Client: The target is a nucleoside kinase from Clostridium: MRRVLLILKPTIVERKLIGKVLSFYEGSGFRIEDLKITKLYELENVINDDVMKKVGMNFGLENRVVIVVLLYDNFNLNFEELKSELKIYLNTINGNSEGNEIYMSYNEDVNEVIEVLFPKVSKFAFKGSKATSV

The starting minibinder is: DDEEEERAREFRRRYRRYFRRYYRAYRRYRRAADDNDEDDDDVRRAYRRYLRAADRYEADAARLEAEFF

This is the structural model for those sequences.
């Protein structure tokens, strides 16, 4: 199981598209491990400056974002194709999407960000799914 | 306005300070967990301290927001 971190920028929240975005990812073979709504000033402390610039561009730090942790098990997944499909999907449901309303990360540094943002849930959910869900 | 900007900078500075305290507890836990088995007493103790620090950080952030907004 690989983890993917999503950041749904304030545009998605303002346009009430959170559920539609989640539905896209579940239909693409992802499972939602956890999510939370937070503000950009909390995220500013956790992610690196380059990512923060991309995520926070044109928004005040008090704006809300949704952080999603996804699980995925398909090694053949083409993330560039997924991004292209998402852009088409967003244009279909919302129009005028540039595809930058969602930030997606799947590199090795994702684990620290997830643990810092989800101290109580992601650790127990990972262990619980192996030991206690039976 | 300059006063509002200064308040915003003060808010972010104090918020970041609270986060750094929490992050140090997280790093201590990660170092312990990386060097030992998860069943190790020192790892479990560091984990509990990290979770308590997370609770304190949430409470500190809430109080700070109430003070500034």
């Amino acid at each position: 199981m690989r983890r993917v971190l999503l950041i749904l920028k304030p545009t998605i929240v303002e346009r009430k598209l959170i559920g539609k975005v989640l539905s896209f990812y579940e239909g693409s073979g992802f499972r939602i491990e956890d999510l939370k709504i937070t503000k950009l000033y909390e995220l500013e402390n956790v992610i690196n400056d380059d990512v923060m610039k991309k995520v926070g561009m044109n928004f005040g730090l008090e704006n809300r974002v949704v952080i999603v942790v996804l699980l995925y098990d398909n090694f053949n997944l083409n993330f560039e194709e997924l991004k292209s499909e998402l852009k088409i999907y967003l244009n279909t449901i919302n129009g005028n999407s540039e595809g930058n309303e969602i930030y997606m990360s799947y590199n090795e540094d994702v684990n620290e960000v997830i643990e810092v943002l989800f101290p109580k849930v992601s650790k127990f959910a990972f262990k619980g799914s192996k030991a206690t869900s039976v | 306005d300059d006063e509002e900007e200064e308040r915003a900078r003060e808010f972010r500075r104090r918020y970041r300070r609270y986060f750094r305290r929490y992050y140090r507890a997280y790093r201590r836990y990660r170092r312990a967990a990386d060097d030992n088995d998860e069943d190790d007493d020192d790892v479990r103790r560091a984990y509990r301290r990290y979770l308590r620090a997370a609770d304190r950080y949430e409470a500190d952030a809430a109080r700070l927001e109430a003070e500034f907004f």

Consultant: All structures and binding effects here are computed estimates that experiments would have to confirm.

Client: In the binder's first helix, Tyr26 lies against the target's Glu112, Glu115 and Val116, hydrogen-bonding to Glu115. What is the effect of Tyr26→Phe?

Consultant: Negative, by prediction. No reliable pose emerges, perhaps because phenylalanine lacks the hydroxyl that bonds to Glu115.

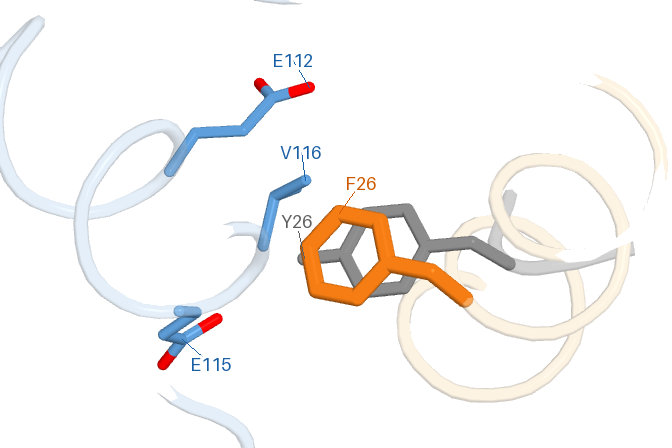
Tyr26→Phe beside the target's Glu112, Glu115 and Val116, with the old side chain gray, the new one orange and target residues blue. Here and below, any dashes link polar atoms that lie close in one sampled model; only those that persist from model to model count as bonds in the text.

Client: Binder Arg12 forms a salt bridge with target Glu44 and touches Leu61, while second-helix Tyr47 meets target Lys123 and Phe124. With Arg12→Glu and Tyr47→Phe, is the binder stronger or weaker?

Consultant: Much weaker in the model, with its placement uncertain. Glutamate could repel Glu44, but either edit may be responsible.

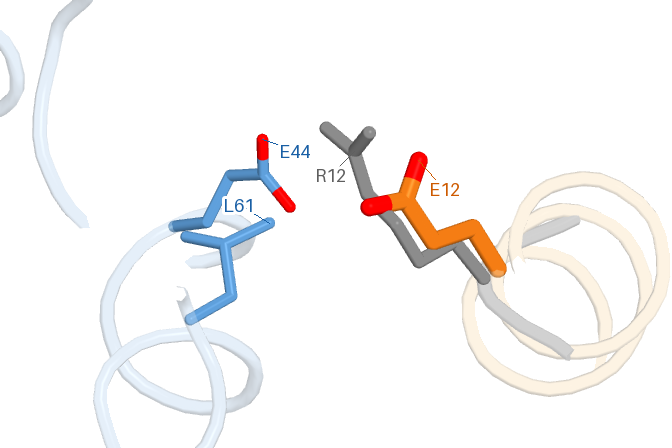
Arg12→Glu overlaid on the earlier pose, near target Glu44 and Leu61.

Client: Second-helix Tyr50 hydrogen-bonds to the backbone of target Glu115 and rests on Pro119. Could Tyr50→Trp boost binding?

Consultant: Yes, a boost is predicted. The pose shifts and Trp50 lies against Glu115 and Pro119, its broader ring plausibly outweighing the lost hydrogen bond. This design becomes the incumbent, the best so far and the base for further edits.

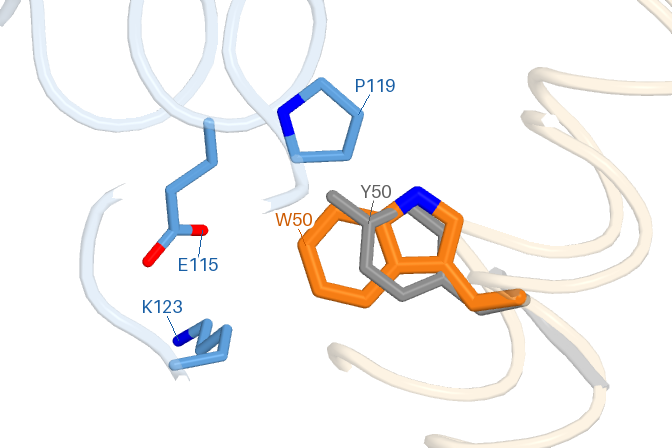
Tyr50→Trp with target Glu115, Pro119 and Lys123.

Client: Binder Tyr47 now touches target Phe126. Does Tyr47→Phe alone make the binder less sticky?

Consultant: Yes, far less sticky by prediction, and no dependable pose is found. The hydroxyl seems important, though it has no evident bonding partner.

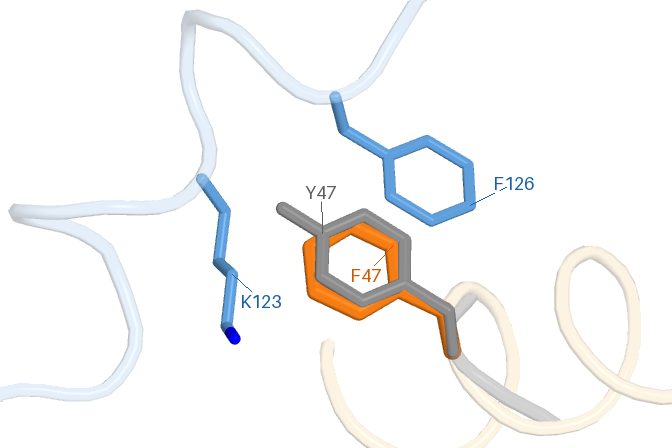
Tyr47→Phe overlaid on the earlier pose, near target Lys123 and Phe126.

Client: Binder Glu65, late in the second helix, hydrogen-bonds to target Tyr41. Does Glu65→Asp together with Tyr47→Phe damage the interface?

Consultant: Yes, modelled binding suffers badly. Asp65 keeps that bond and adds a salt bridge to target Lys39, while Phe47 trades target Phe126 for Lys123. I suspect Tyr47→Phe, given its effect alone.

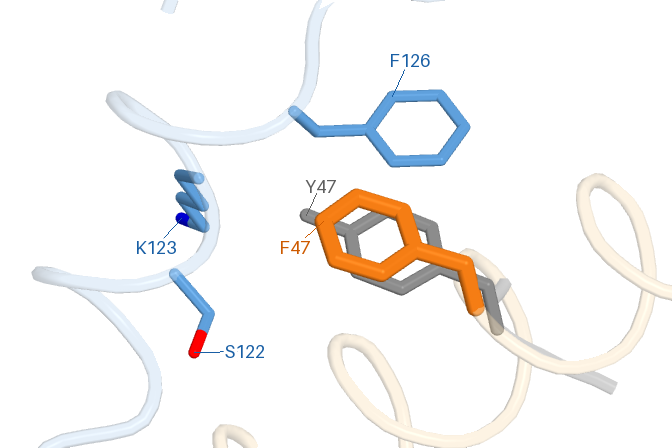
Tyr47→Phe with target Ser122, Lys123 and Phe126.

Client: First-helix Tyr29 has no consistent contact with the target. Does Tyr29→Trp, paired with Tyr47→Phe, improve affinity?

Consultant: No, predicted affinity drops sharply and the pose is unresolved. Tyr47→Phe could account for that, so we learn little about Trp29.

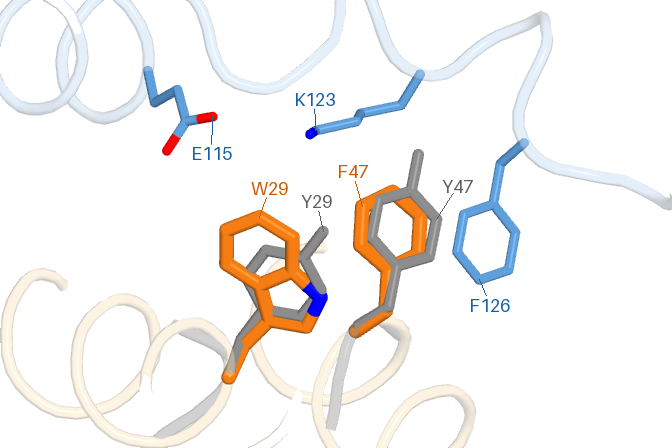
Tyr47→Phe and Tyr29→Trp overlaid on the earlier pose, near target Glu115, Lys123 and Phe126.

Client: First-helix Tyr15 sits against target Tyr41 and Glu42. What is the effect of Tyr15→Leu combined with Tyr29→Trp?

Consultant: Strongly positive, as computed. Leu15 keeps only the Tyr41 contact, while Trp29 reaches target Glu115 and Lys123. Binder Phe11, Leu51 and Glu65 gain contacts with target Leu61, Lys120 and Glu62 respectively, although binder Arg16 loses a salt bridge to Glu44. A smaller residue at one end and a larger ring at the other may seat the helix better, but neither edit can be credited separately. Both carry forward with Trp50 in the new incumbent.

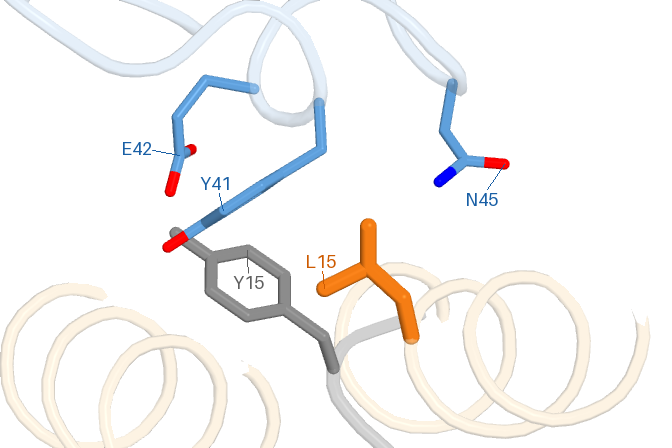
Tyr15→Leu with target Tyr41, Glu42 and Asn45.

Client: In this incumbent, Tyr47 leans on target Lys123. Would Tyr47→Phe give a stronger or weaker binder here?

Consultant: Weaker, the model says. Phe47 only grazes target Ser122, and the contacts just gained by binder Phe11, Leu51 and Glu65 disappear. The more polar ring may suit this lysine-rich stretch better.

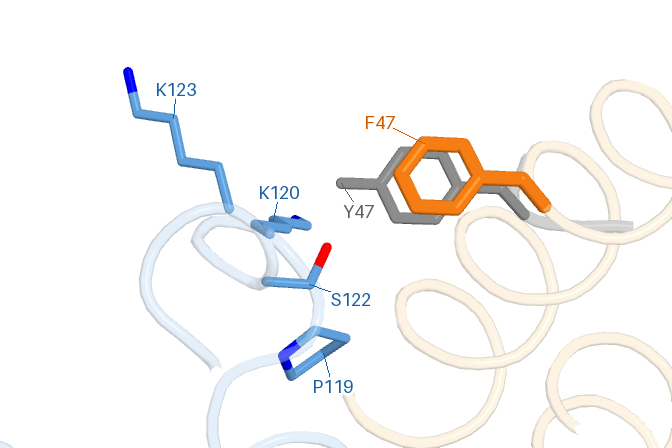
Tyr47→Phe with target Pro119, Lys120, Ser122 and Lys123.

Client: First-helix Arg16 rests against target Asn45. Could Arg16→Lys plus Tyr47→Phe boost binding?

Consultant: No, a reduction is expected. Lys16 still meets Asn45, but Phe47 moves from target Lys123 to Phe126, and binder Glu65 leaves target Glu62. The outcome resembles that of Tyr47→Phe alone, so lysine may be tolerated.

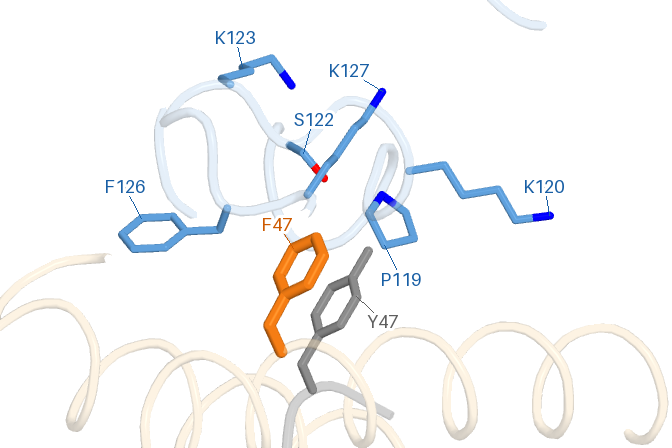
Tyr47→Phe with target residues including Ser122, Lys123 and Phe126.

Client: With Arg16→Val at that same Asn45 contact, does the binder become less sticky?

Consultant: Yes, much less, according to the prediction. Val16 scarcely reaches Asn45 and the pose moves. Binder Leu51 and Asp55 lose target Lys120, and Glu65 loses target Glu62. Valine is probably too short, and its branching also suits helices poorly.

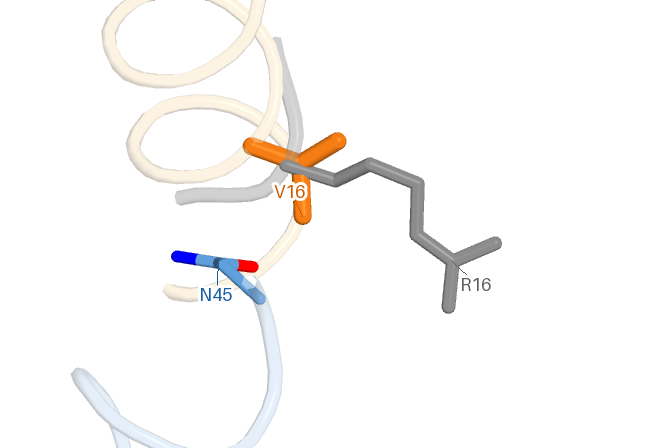
Arg16→Val with target Asn45.

Client: Binder Glu65 now forms a salt bridge with target Lys39, hydrogen-bonds to Tyr41, and touches Tyr41 and Glu62. Does Glu65→Asp alone damage the interface?

Consultant: No, computed binding holds about level. Asp65 loses Glu62 but keeps the rest, while binder Tyr57 and Phe69 pick up target Glu42 and Tyr41 respectively. The carboxylate seems to matter more than its reach. The incumbent keeps Glu65.

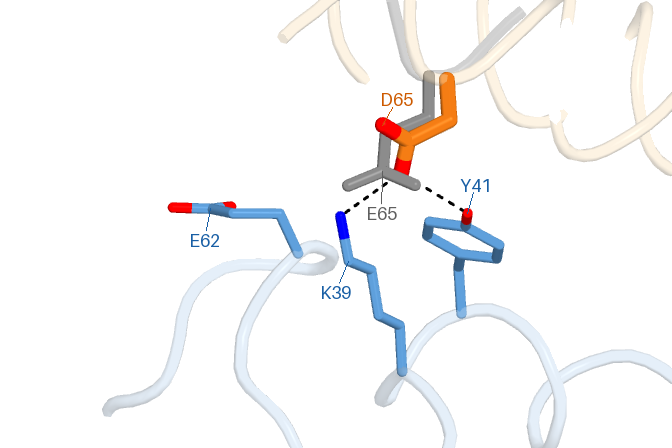
Glu65→Asp with target Lys39, Tyr41 and Glu62.

Client: First-helix Phe19 covers target Asn45, Val46 and Val116, and binder Tyr26 still bonds to target Glu115. Do Phe19→His and Tyr26→Val improve affinity?

Consultant: No, predicted affinity falls steeply, with no trustworthy pose. Histidine brings polarity to a greasy patch, and valine gives up both ring and hydroxyl. Either could be costly.

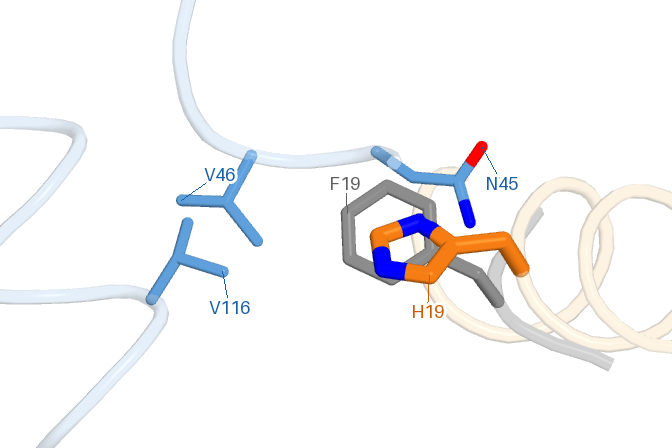
Phe19→His overlaid on the earlier pose, near target Asn45, Val46 and Val116.

Client: What is the effect of Phe19→Leu on that same patch?

Consultant: Strongly negative in the model. Leu19 retains target Asn45 and Val46 but misses Val116. Binder Tyr22 settles against Val116, while Tyr23 loses its hold on target Glu112. Being hydrophobic is apparently insufficient without the ring's span.

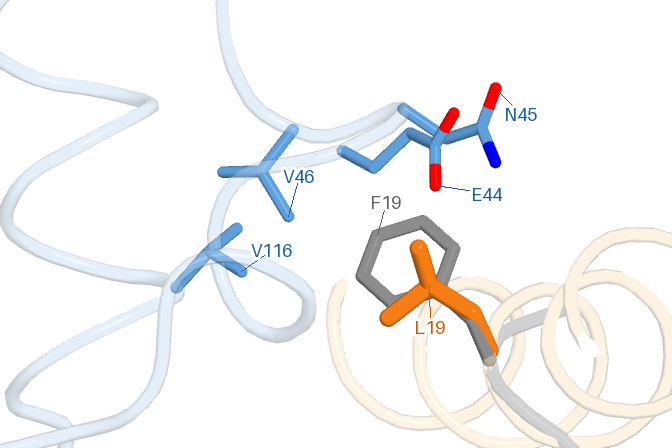
Phe19→Leu with target Glu44, Asn45, Val46 and Val116.

Client: First-helix Phe11 nestles against target Tyr41 and Leu61. Does Phe11→Tyr make a stronger or weaker binder?

Consultant: A weaker one, by prediction. The pose shifts, and Tyr11 keeps Tyr41 but loses Leu61. Binder Arg12 and Tyr22 gain contacts, but Glu65 parts from target Tyr41 and Leu51 from target Lys120. A hydroxyl may fit poorly beside the nonpolar leucine.

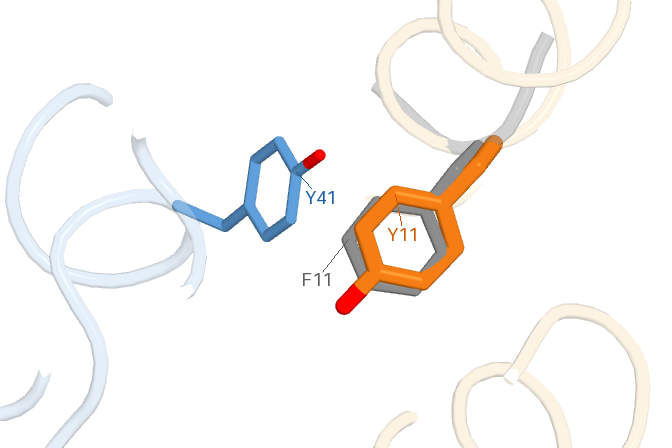
Phe11→Tyr near target Tyr41, with the old binder overlaid on the new pose.

Client: Binder Arg12 still meets target Glu44 and Leu61, and Tyr22 hydrogen-bonds to the backbone of target Val116. Could Arg12→Gln with Tyr22→Trp boost binding?

Consultant: No, a large loss is predicted, and the binder cannot be placed with confidence. Glutamine cannot form the salt bridge and tryptophan lacks the hydroxyl, but their effects cannot be separated.

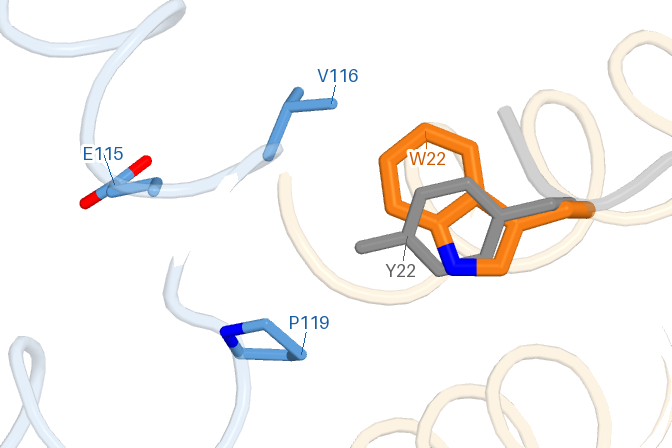
Tyr22→Trp overlaid on the earlier pose, near target Glu115, Val116 and Pro119.

Client: Second-helix Ala62 just brushes target Tyr41. Does Ala62→Met make the binder less sticky?

Consultant: Yes, it is modelled as less sticky. Met62 finds no lasting contact, while binder Phe11 loses target Leu61 and Glu65 loses target Glu62. The added bulk may unsettle its neighbors.

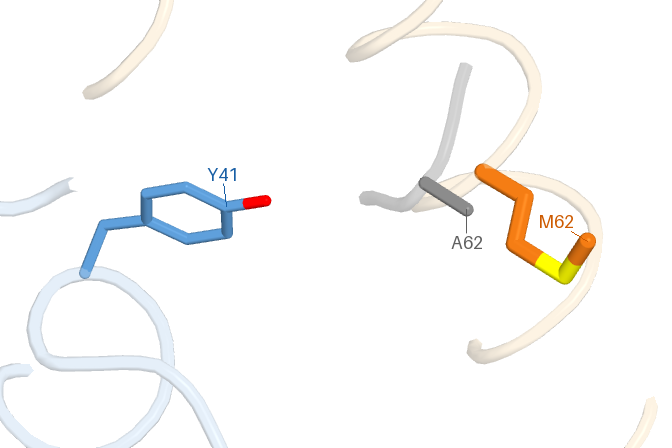
Ala62→Met with target Tyr41.

Client: At those binder positions beside target Tyr41, do Phe11→Tyr and Ala62→Gly together damage the interface?

Consultant: Yes, predicted binding suffers greatly. Gly62 makes no stable contact, and the losses seen with Phe11→Tyr alone recur despite a few new contacts. The larger drop suggests glycine adds a cost, perhaps by loosening the helix.

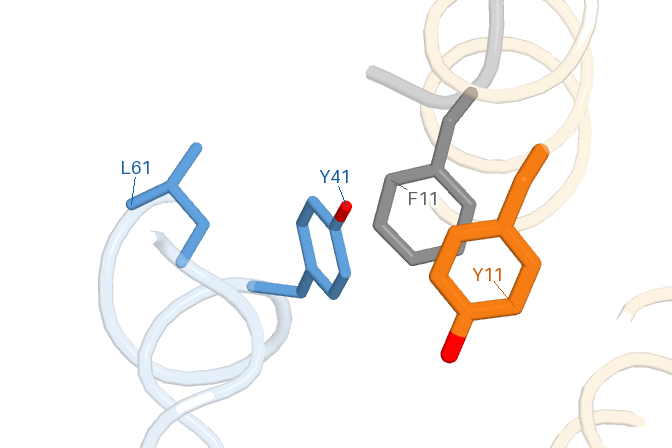
Phe11→Tyr with target Tyr41 and Leu61.

Client: Which design comes out best overall?

Consultant: The incumbent carrying Tyr15→Leu, Tyr29→Trp and Tyr50→Trp, which has a confidently modelled interface and is predicted to bind far better than the start: DDEEEERAREFRRRLRRYFRRYYRAYRRWRRAADDNDEDDDDVRRAYRRWLRAADRYEADAARLEAEFF

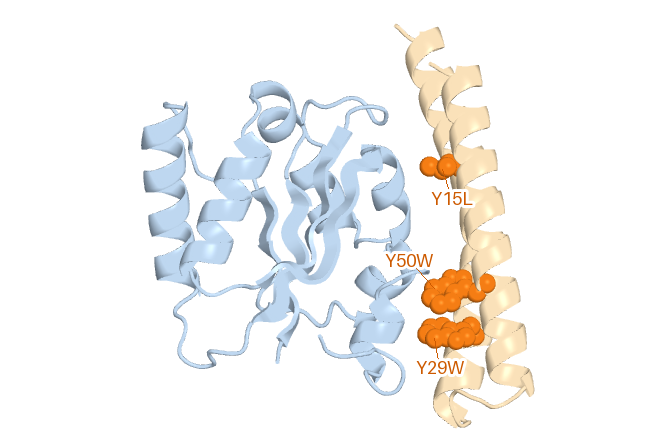
The final complex, with the target pale blue, the binder pale orange and side chains that differ from the start as orange spheres.

Client: What does this target want from a binder?

Consultant: The predictions favor a band of large, mostly aromatic side chains. On the binder, that means Phe11 against target Tyr41 and Leu61, Phe19 spanning target Val46 and Val116, and Trp50 over target Glu115 and Pro119. Leu15 and Trp29 are favored as a pair. Binder positions 26 and 47 prefer tyrosine to phenylalanine, though the reason at 47 is unclear.

Polar contacts complement that band. Binder Arg12, Arg27 and Arg30 pair with target Glu44, Glu112 and Glu115, and binder Asp55 with target Lys120. Binder Tyr22 and Tyr23 hydrogen-bond to the target's Val116 backbone and Glu112. None of these is probed in isolation. At binder position 65, either acidic residue serves target Lys39 and Tyr41, while 16 appears to want a long side chain and 62 is best left as alanine.

The predictions argue against removing the hydroxyl at 26 or 47, adding one at 11, shrinking 19 to leucine, or placing valine at 16 or methionine at 62.